The target is a zinc-ribbon domain-containing protein from Eubacterium, and the sequence used here may be just one domain of it. The binder is a nanobody (VHH) of 120 residues, numbered sequentially along the chain rather than by an antibody scheme.

Target sequence: MTKAAKGRRFLREESKDGIVNKKQKDHTYRGVLQEIKLQSIENSRGAPICQYVFVIRQKWRLNIFIFKGVLEHDLRQFFSPGDRVTHYKGFPIPVKRGSIGPLTVCMDCGQLVKSSAHSCPYCGCVIHLEG

Starting nanobody: QVQLQESGGGLVQAGGSLRLSCAASGSTDDILRTDWDRQAPGKQRELVATILWNGRANYADSVKGRFTISRDNAKNTVYLQMNSLKPEDTAVYYCNAFQLTRTGEFADYWGQGTQVTVSS

Every structure and outcome here is computed, and none has been confirmed by experiment.

The starting nanobody lies across a set of target strands bearing the hydrophobic residues Val53, Val55, Leu62, Ile64 and Ile66. In CDR1, Leu32 rests on the target's Val53 and Ile64, while Arg33 hydrogen bonds to the backbone of target Leu62. In CDR2, Thr50, Leu52 and Trp53 together cover the target's Leu62 and Val55, and Asn54 and Arg56 make polar contacts with target Glu35. The binder's Leu47, Asn58 and Ala60 gather around Trp60 on a target loop. From CDR3, Phe98, Leu100 and Phe106 reach the target's Val20, Gln51 and Ile66.

## Candidate 1: T103L and G104R

Both edits fall in CDR3, where Thr103 and Gly104 graze the target's Ile41 and Lys68, and Gly104 also skims target Gln51. When the pair is introduced, predicted binding declines.

No reliable pose emerges. An arginine near target Lys68 could be repelled, and losing glycine could strain the loop, but neither edit is tested alone. The starting design remains the current lead.

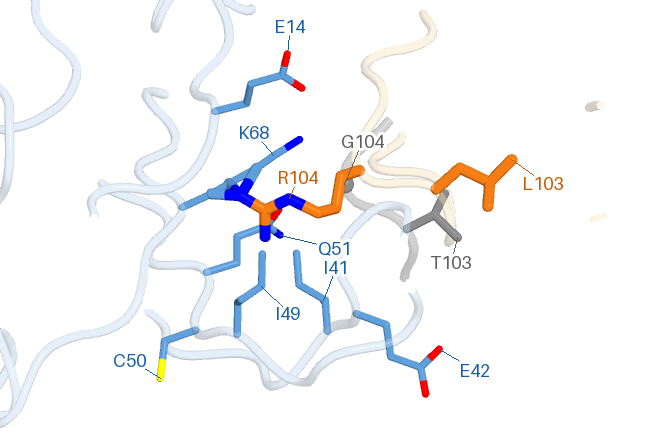
T103L and G104R near the target's Ile41, Gln51 and Lys68, with old side chains in gray, new ones in orange and target residues in blue. The close-ups each come from a single predicted structure, whose polar contacts are dashed; the description keeps to bonds found in a majority of the models.

## Candidate 2: F98L

The binder's Phe98, in CDR3, rests against target Val20. Under F98L, the predicted affinity moves upward.

Leu98 lies against target Ile64 instead, and framework Leu47 gains contact with target Arg61. In this setting, the smaller branched side chain may settle more easily onto the hydrophobic strands. F98L is carried forward into the current lead.

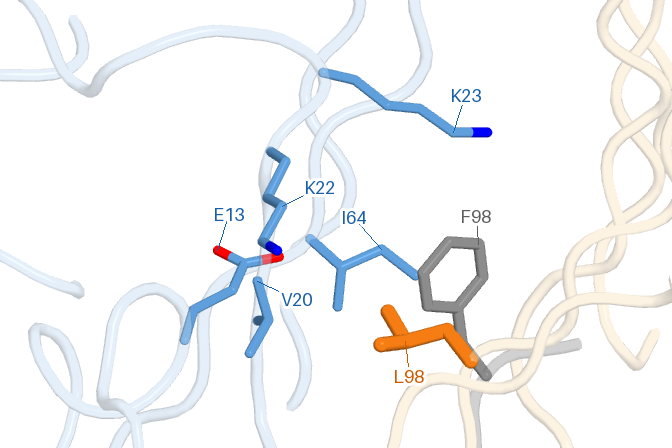
F98L with the target's Val20, Lys23 and Ile64.

## Candidate 3: D108T

Asp108 in CDR3 has no consistent contact with the target. Computationally, the binder carrying D108T compares unfavorably with the current lead.

The complex can no longer be placed with confidence. No lost contact accounts for this, although the aspartate may help shape CDR3 or contribute through its charge. The edit is dropped.

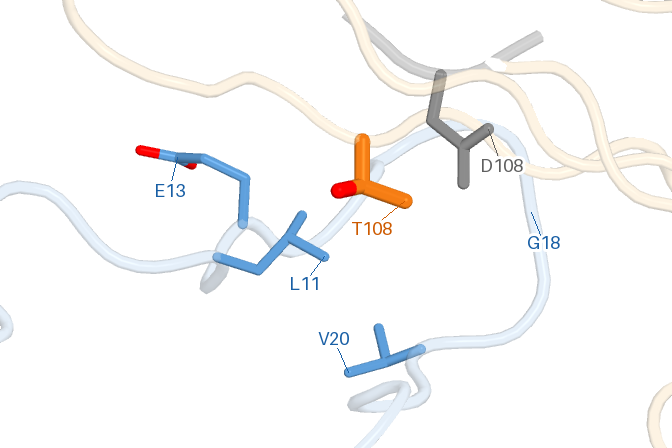
D108T with the target's Leu11, Glu13 and Val20.

## Candidate 4: R56M

Arg56 in CDR2 leans on target Glu35 and forms a salt bridge with it. Modelled engagement of the target by the R56M variant wanes.

There is no dependable pose to inspect. Methionine keeps a long side chain but cannot pair with the glutamate, which may be a poor trade on this polar patch. That does not establish that the charge is indispensable. Arg56 stays in the current lead.

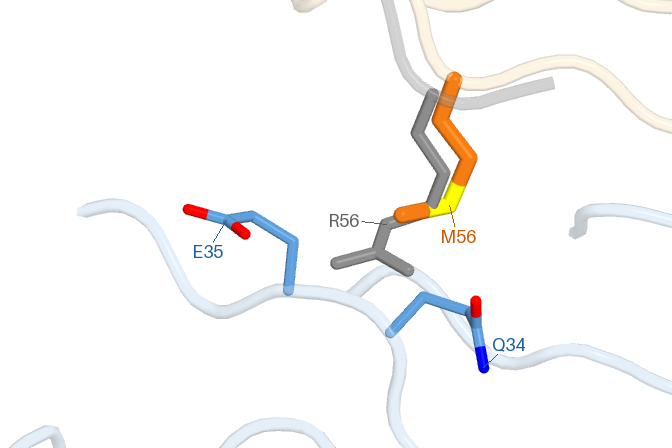
R56M beside the target's Gln34 and Glu35.

## Candidate 5: D30N

Asp30 in CDR1 only brushes target Gln39. When D30N is introduced into the current lead, predicted binding improves.

Asn30 makes light contact with the target's Lys37 and Gln39. Its amide can donate a hydrogen bond as well as accept one, which may suit the glutamine, though such faint contacts do not clearly explain the gain. D30N is kept.

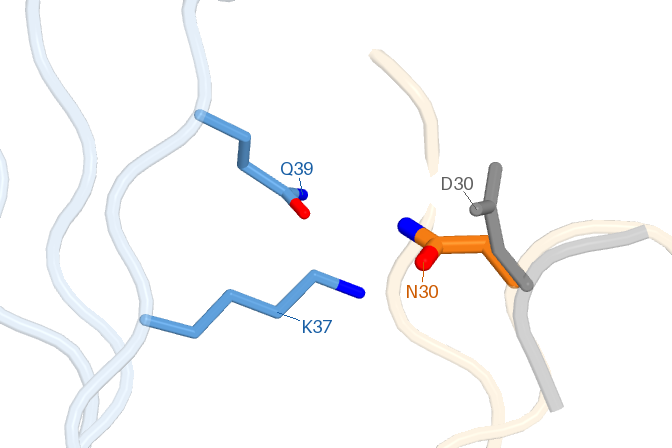
D30N beside the target's Lys37 and Gln39.

## Candidate 6: F106L

In the current lead, Phe106 of CDR3 spreads across the target's Arg12, Glu13, Ile64 and Ile66. Under F106L, the computed affinity rises.

Leu106 retains only the contact with target Ile66, so the better design touches less at this position. A compact aliphatic group may fit the isoleucine without pressing a ring against the charged residues nearby. F106L joins the current lead.

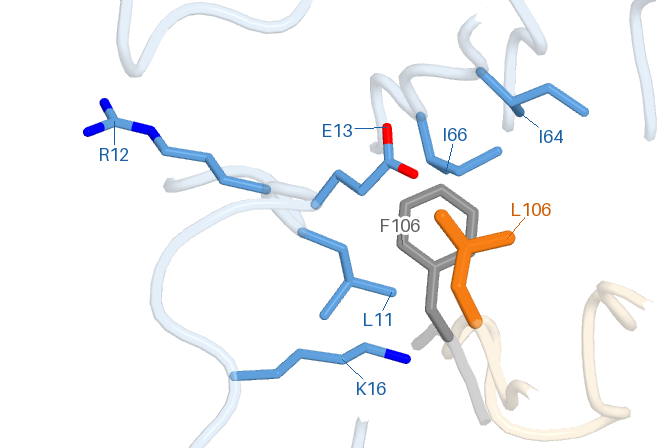
F106L with the target's Arg12, Glu13, Ile64 and Ile66.

## Candidate 7: Y59V

Tyr59, at the end of CDR2, has only glancing contact with target Trp60. The binder carrying Y59V is predicted to bind more favorably than the current lead.

Val59 is just as peripheral, but the nanobody shifts on the target. Binder Asn58 loses its contact with target Leu62, and binder Trp110 leaves target Asn21. These losses do not explain the improvement, which may come from the altered seating as a whole. Y59V is carried forward.

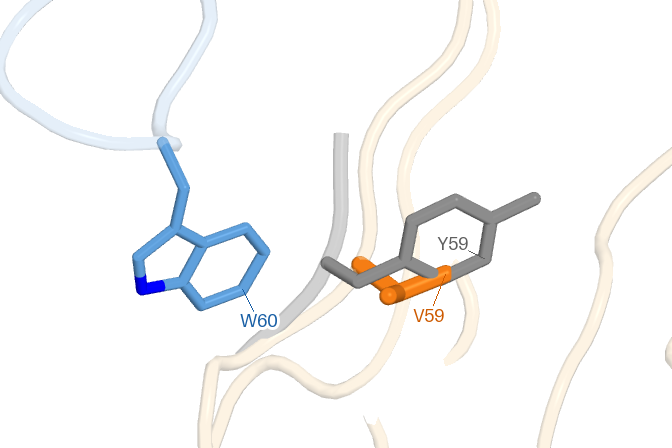
Y59V near target Trp60, with the old binder laid onto the new pose.

## Candidate 8: L32Q

Leu32 in CDR1 sits on the target's Val53 and Ile64. Predicted engagement of the target by the L32Q variant falls sharply.

Gln32 gives up both residues and hydrogen bonds to target Lys37. Binder Leu98 comes off target Ile64, and a hydrogen bond that Asn30 makes to target Gln39 in the current lead disappears. Binder Arg56 trades packing on target Gln34 for Glu35, and Leu106 picks up target Val20. The likely lesson is that a polar bond cannot replace nonpolar cover over this patch. Leu32 is retained.

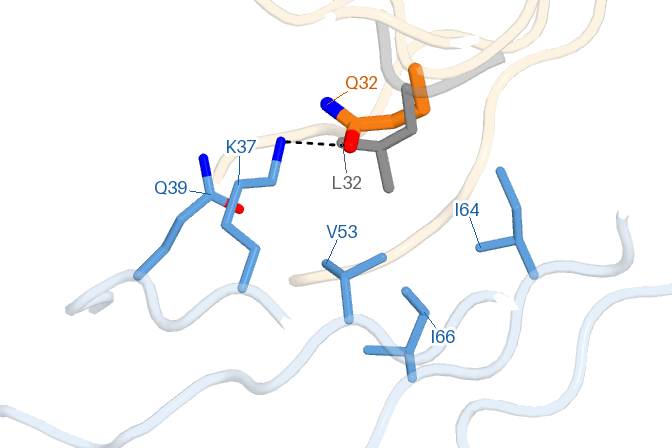
L32Q among the target's Lys37, Val53 and Ile64.

## Candidate 9: G104Y

Gly104 in CDR3 lies lightly against the target's Gln51 and Lys68. When G104Y is introduced into the current lead, binding is predicted to decline.

Tyr104 touches the target's Glu42 and Gln51 and hydrogen bonds to Glu42, while binder Arg56 gains packing on target Glu35. However, binder Leu100 loses its contact with target Gln51. Both candidates that replace Gly104 fare worse, so the loop may need glycine's flexibility or small size more than extra contacts. The edit is not kept.

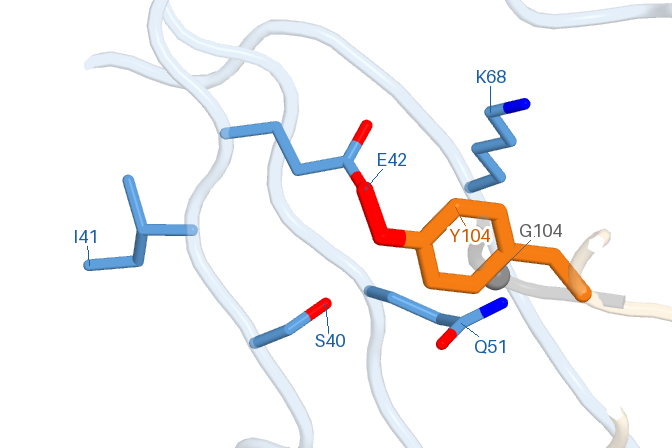
G104Y with the target's Glu42, Gln51 and Lys68.

## Candidate 10: L32V

This edit shortens the CDR1 leucine that spans the target's Val53 and Ile64. Under L32V, the predicted affinity moves downward.

Val32 still meets target Ile64 but no longer reaches Val53. The pose shifts, and binder Leu98 again loses target Ile64. Valine costs less than glutamine did, which suggests that this position needs both hydrophobic character and leucine's reach. The current lead stands.

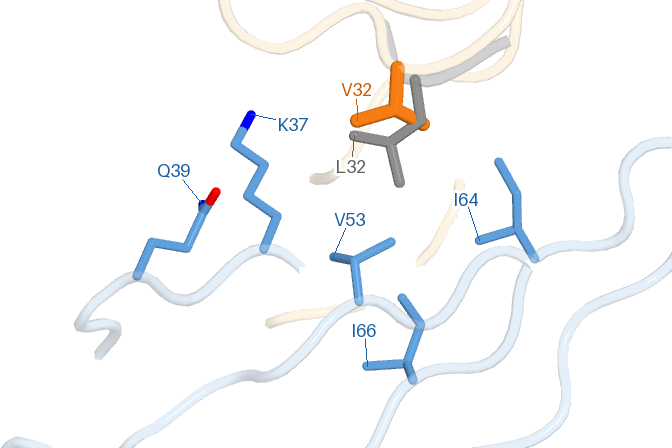
L32V with the target's Val53, Ile64 and Ile66.

## Candidate 11: N54I

Asn54 in CDR2 hydrogen bonds to target Glu35. Computationally, the binder carrying N54I binds less favorably than the current lead.

Ile54 rests against the glutamate but cannot hydrogen bond through its side chain, and the bond between binder Asn30 and target Gln39 is also lost. Placing a nonpolar group against a carboxylate probably leaves that charge less well satisfied. Asn54 stays.

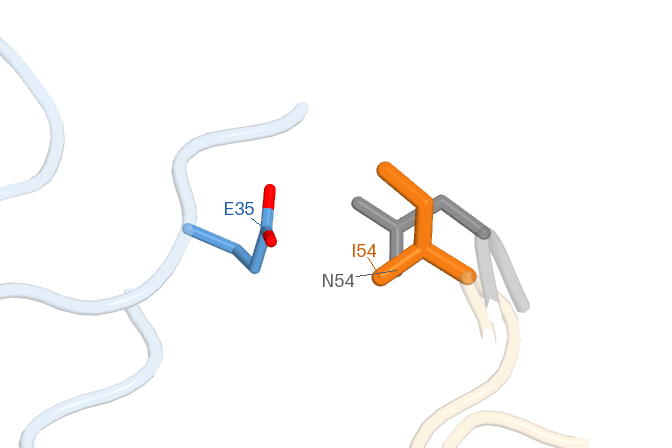
N54I beside target Glu35.

## Candidate 12: L52I and R56A

Both edits lie in CDR2. Leu52 covers the target's Val55 and Leu62, while Arg56 touches target Gln34 and forms the salt bridge with Glu35. Modelled engagement of the target by the double variant intensifies.

Ile52 keeps the same hydrophobic partners, and Ala56 still touches target Gln34 without any salt bridge. The pose shifts, binder Asn54 packs against target Glu35, and binder Leu100 leaves target Gln51. Neither edit can be credited alone, but the salt bridge is evidently dispensable in this combination. Alanine may leave room for a reseating that methionine did not allow. Both edits enter the current lead.

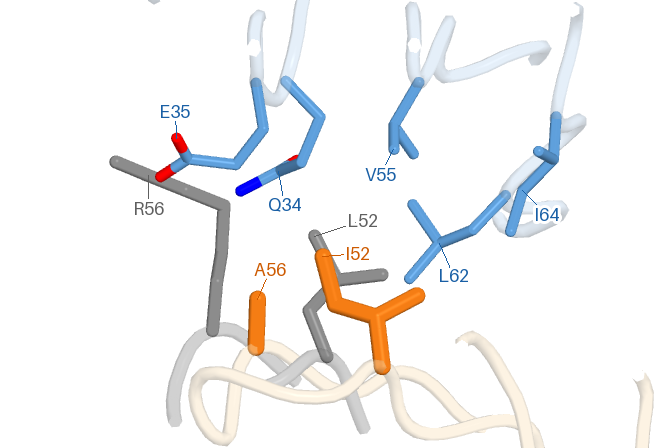
L52I and R56A with the target's Gln34, Glu35, Val55 and Leu62.

## Candidate 13: T101Q

Thr101 in CDR3 makes no lasting contact with the target. When T101Q is introduced into the current lead, predicted binding holds steady.

Gln101 just reaches target Gln51. The position appears peripheral enough that exchanging these polar side chains matters little. The edit is not adopted.

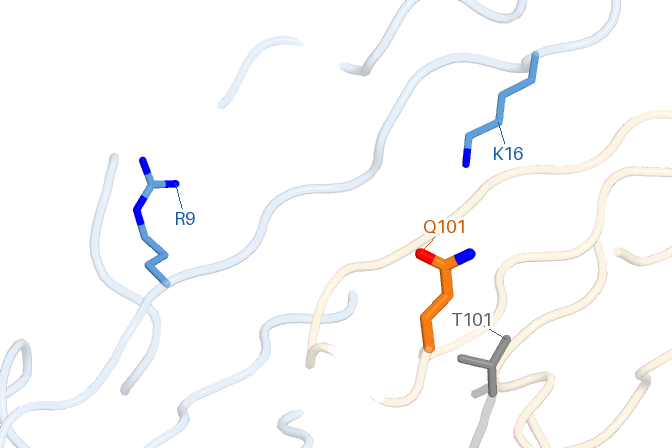
T101Q with the target's Arg9 and Lys16.

## Candidate 14: L106I

Leu106 in CDR3 rests on target Ile66. Under L106I, the computed affinity is essentially unmoved.

Ile106 makes the same contact. Taken with the earlier replacement of phenylalanine, this suggests that a medium-sized aliphatic side chain suits the site, wherever it branches. The current lead keeps Leu106.

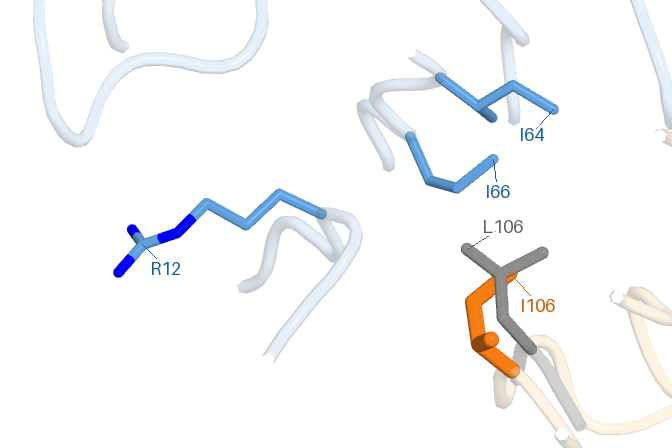
L106I with the target's Arg12, Ile64 and Ile66.

## Candidate 15: W53F

Trp53 in CDR2 lies across the target's Glu35, Lys37, Val53 and Val55. The binder carrying W53F is predicted to bind comparably to the current lead.

Phe53 covers the same residues, although binder Arg33 loses its packing on target Ile64 and Asn54 its packing on target Glu35. A flat aromatic face seems sufficient, with no clear need for tryptophan's larger ring system. Trp53 remains.

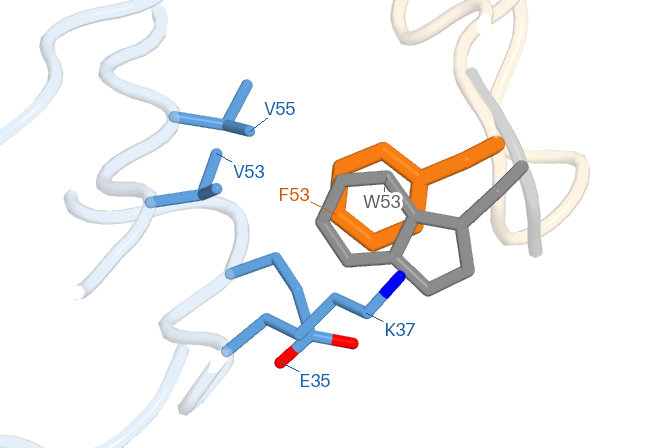
W53F over the target's Glu35, Lys37, Val53 and Val55.

## Candidate 16: I52Y and Y109F

Ile52 in CDR2 sits against the target's Val55 and Leu62, whereas Tyr109 in CDR3 has no regular target contact. Predicted engagement of the target by this variant drops steeply.

No trustworthy pose is found. Tyrosine may be too bulky for a site that accommodates leucine and isoleucine, but a contribution from Y109F cannot be excluded. Neither edit is kept.

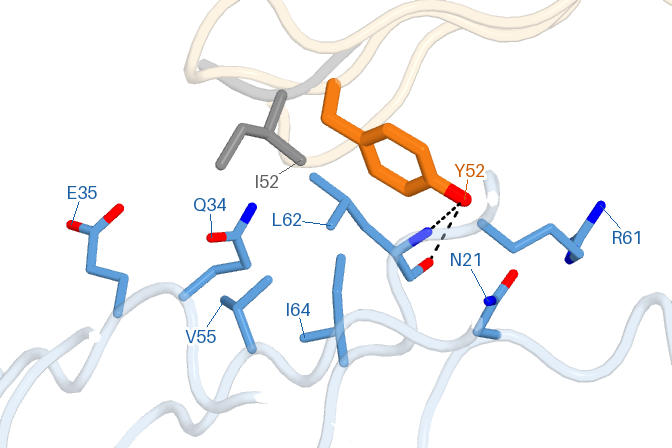
I52Y with the target's Val55, Leu62 and Ile64.

## Candidate 17: L98F

This edit restores the original CDR3 phenylalanine in place of Leu98, which contacts target Ile64. When L98F is introduced into the current lead, predicted binding stays about the same.

The pose shifts, Phe98 meets target Lys23, and binder Leu106 moves from target Ile66 to Ile64. That handover may compensate for the contact Leu98 provided. Leucine's earlier advantage therefore seems to depend on the surrounding residues, several of which have since changed. Leu98 is retained.

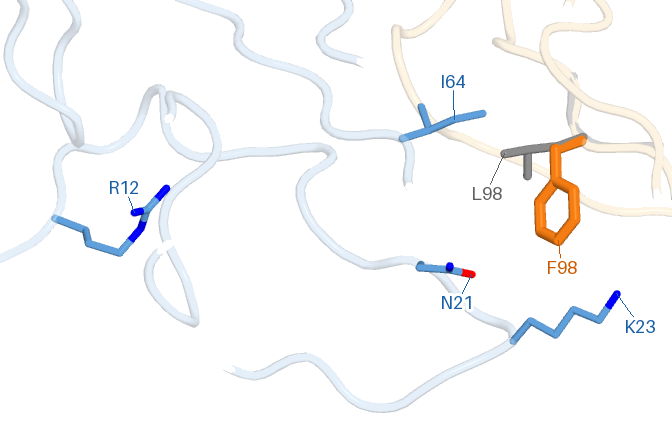
L98F with the target's Asn21, Lys23 and Ile64.

## The final design

The best design overall is candidate 12, which carries D30N, L52I, R56A, Y59V, F98L and F106L. It is predicted to bind far better than the starting nanobody, and its interface is modelled with confidence.

Final nanobody: QVQLQESGGGLVQAGGSLRLSCAASGSTDNILRTDWDRQAPGKQRELVATIIWNGAANVADSVKGRFTISRDNAKNTVYLQMNSLKPEDTAVYYCNALQLTRTGELADYWGQGTQVTVSS

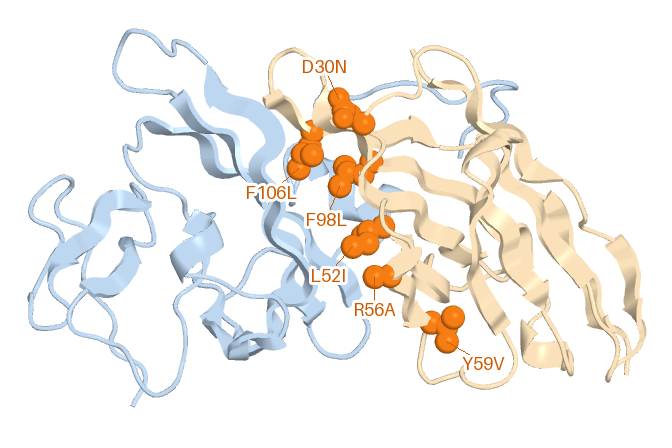
The whole final complex, with the target in pale blue, the binder in pale orange and the side chains that differ from the start as orange spheres.

## What this target wants

The predictions favor well-fitted hydrophobic cover over the target's Val53, Val55, Leu62, Ile64 and Ile66. On the binder, that means leucine at 32, leucine or isoleucine at 52 and 106, and tryptophan or phenylalanine at 53. Leucine and phenylalanine are comparable at 98 in the final setting, and Leu100 adds contact with the target's Gln39 and Ile66.

Around this patch, the predictions favor asparagines at binder positions 30 and 54, which hydrogen bond to the target's Gln39 and Glu35, respectively. Alanine serves at 56 when paired with Ile52, and valine is preferred to tyrosine at 59 for reasons that remain unclear. Binder Arg33 bonds to the backbone of target Leu62 despite the like charge of target Lys23 nearby, and binder Leu47, Asn58 and Ala60 hold target Trp60. These last residues are never varied, so their importance rests on the modelled structure alone.

The predictions argue against a polar or shorter side chain at binder position 32, a nonpolar one at 54, methionine at 56 and, less certainly, a large ring at 52. They also favor keeping Gly104 and Asp108, even though these scarcely touch the target, if at all. Adding contacts does not reliably help here, and the favored designs keep the hydrophobic strands covered with side chains that fit.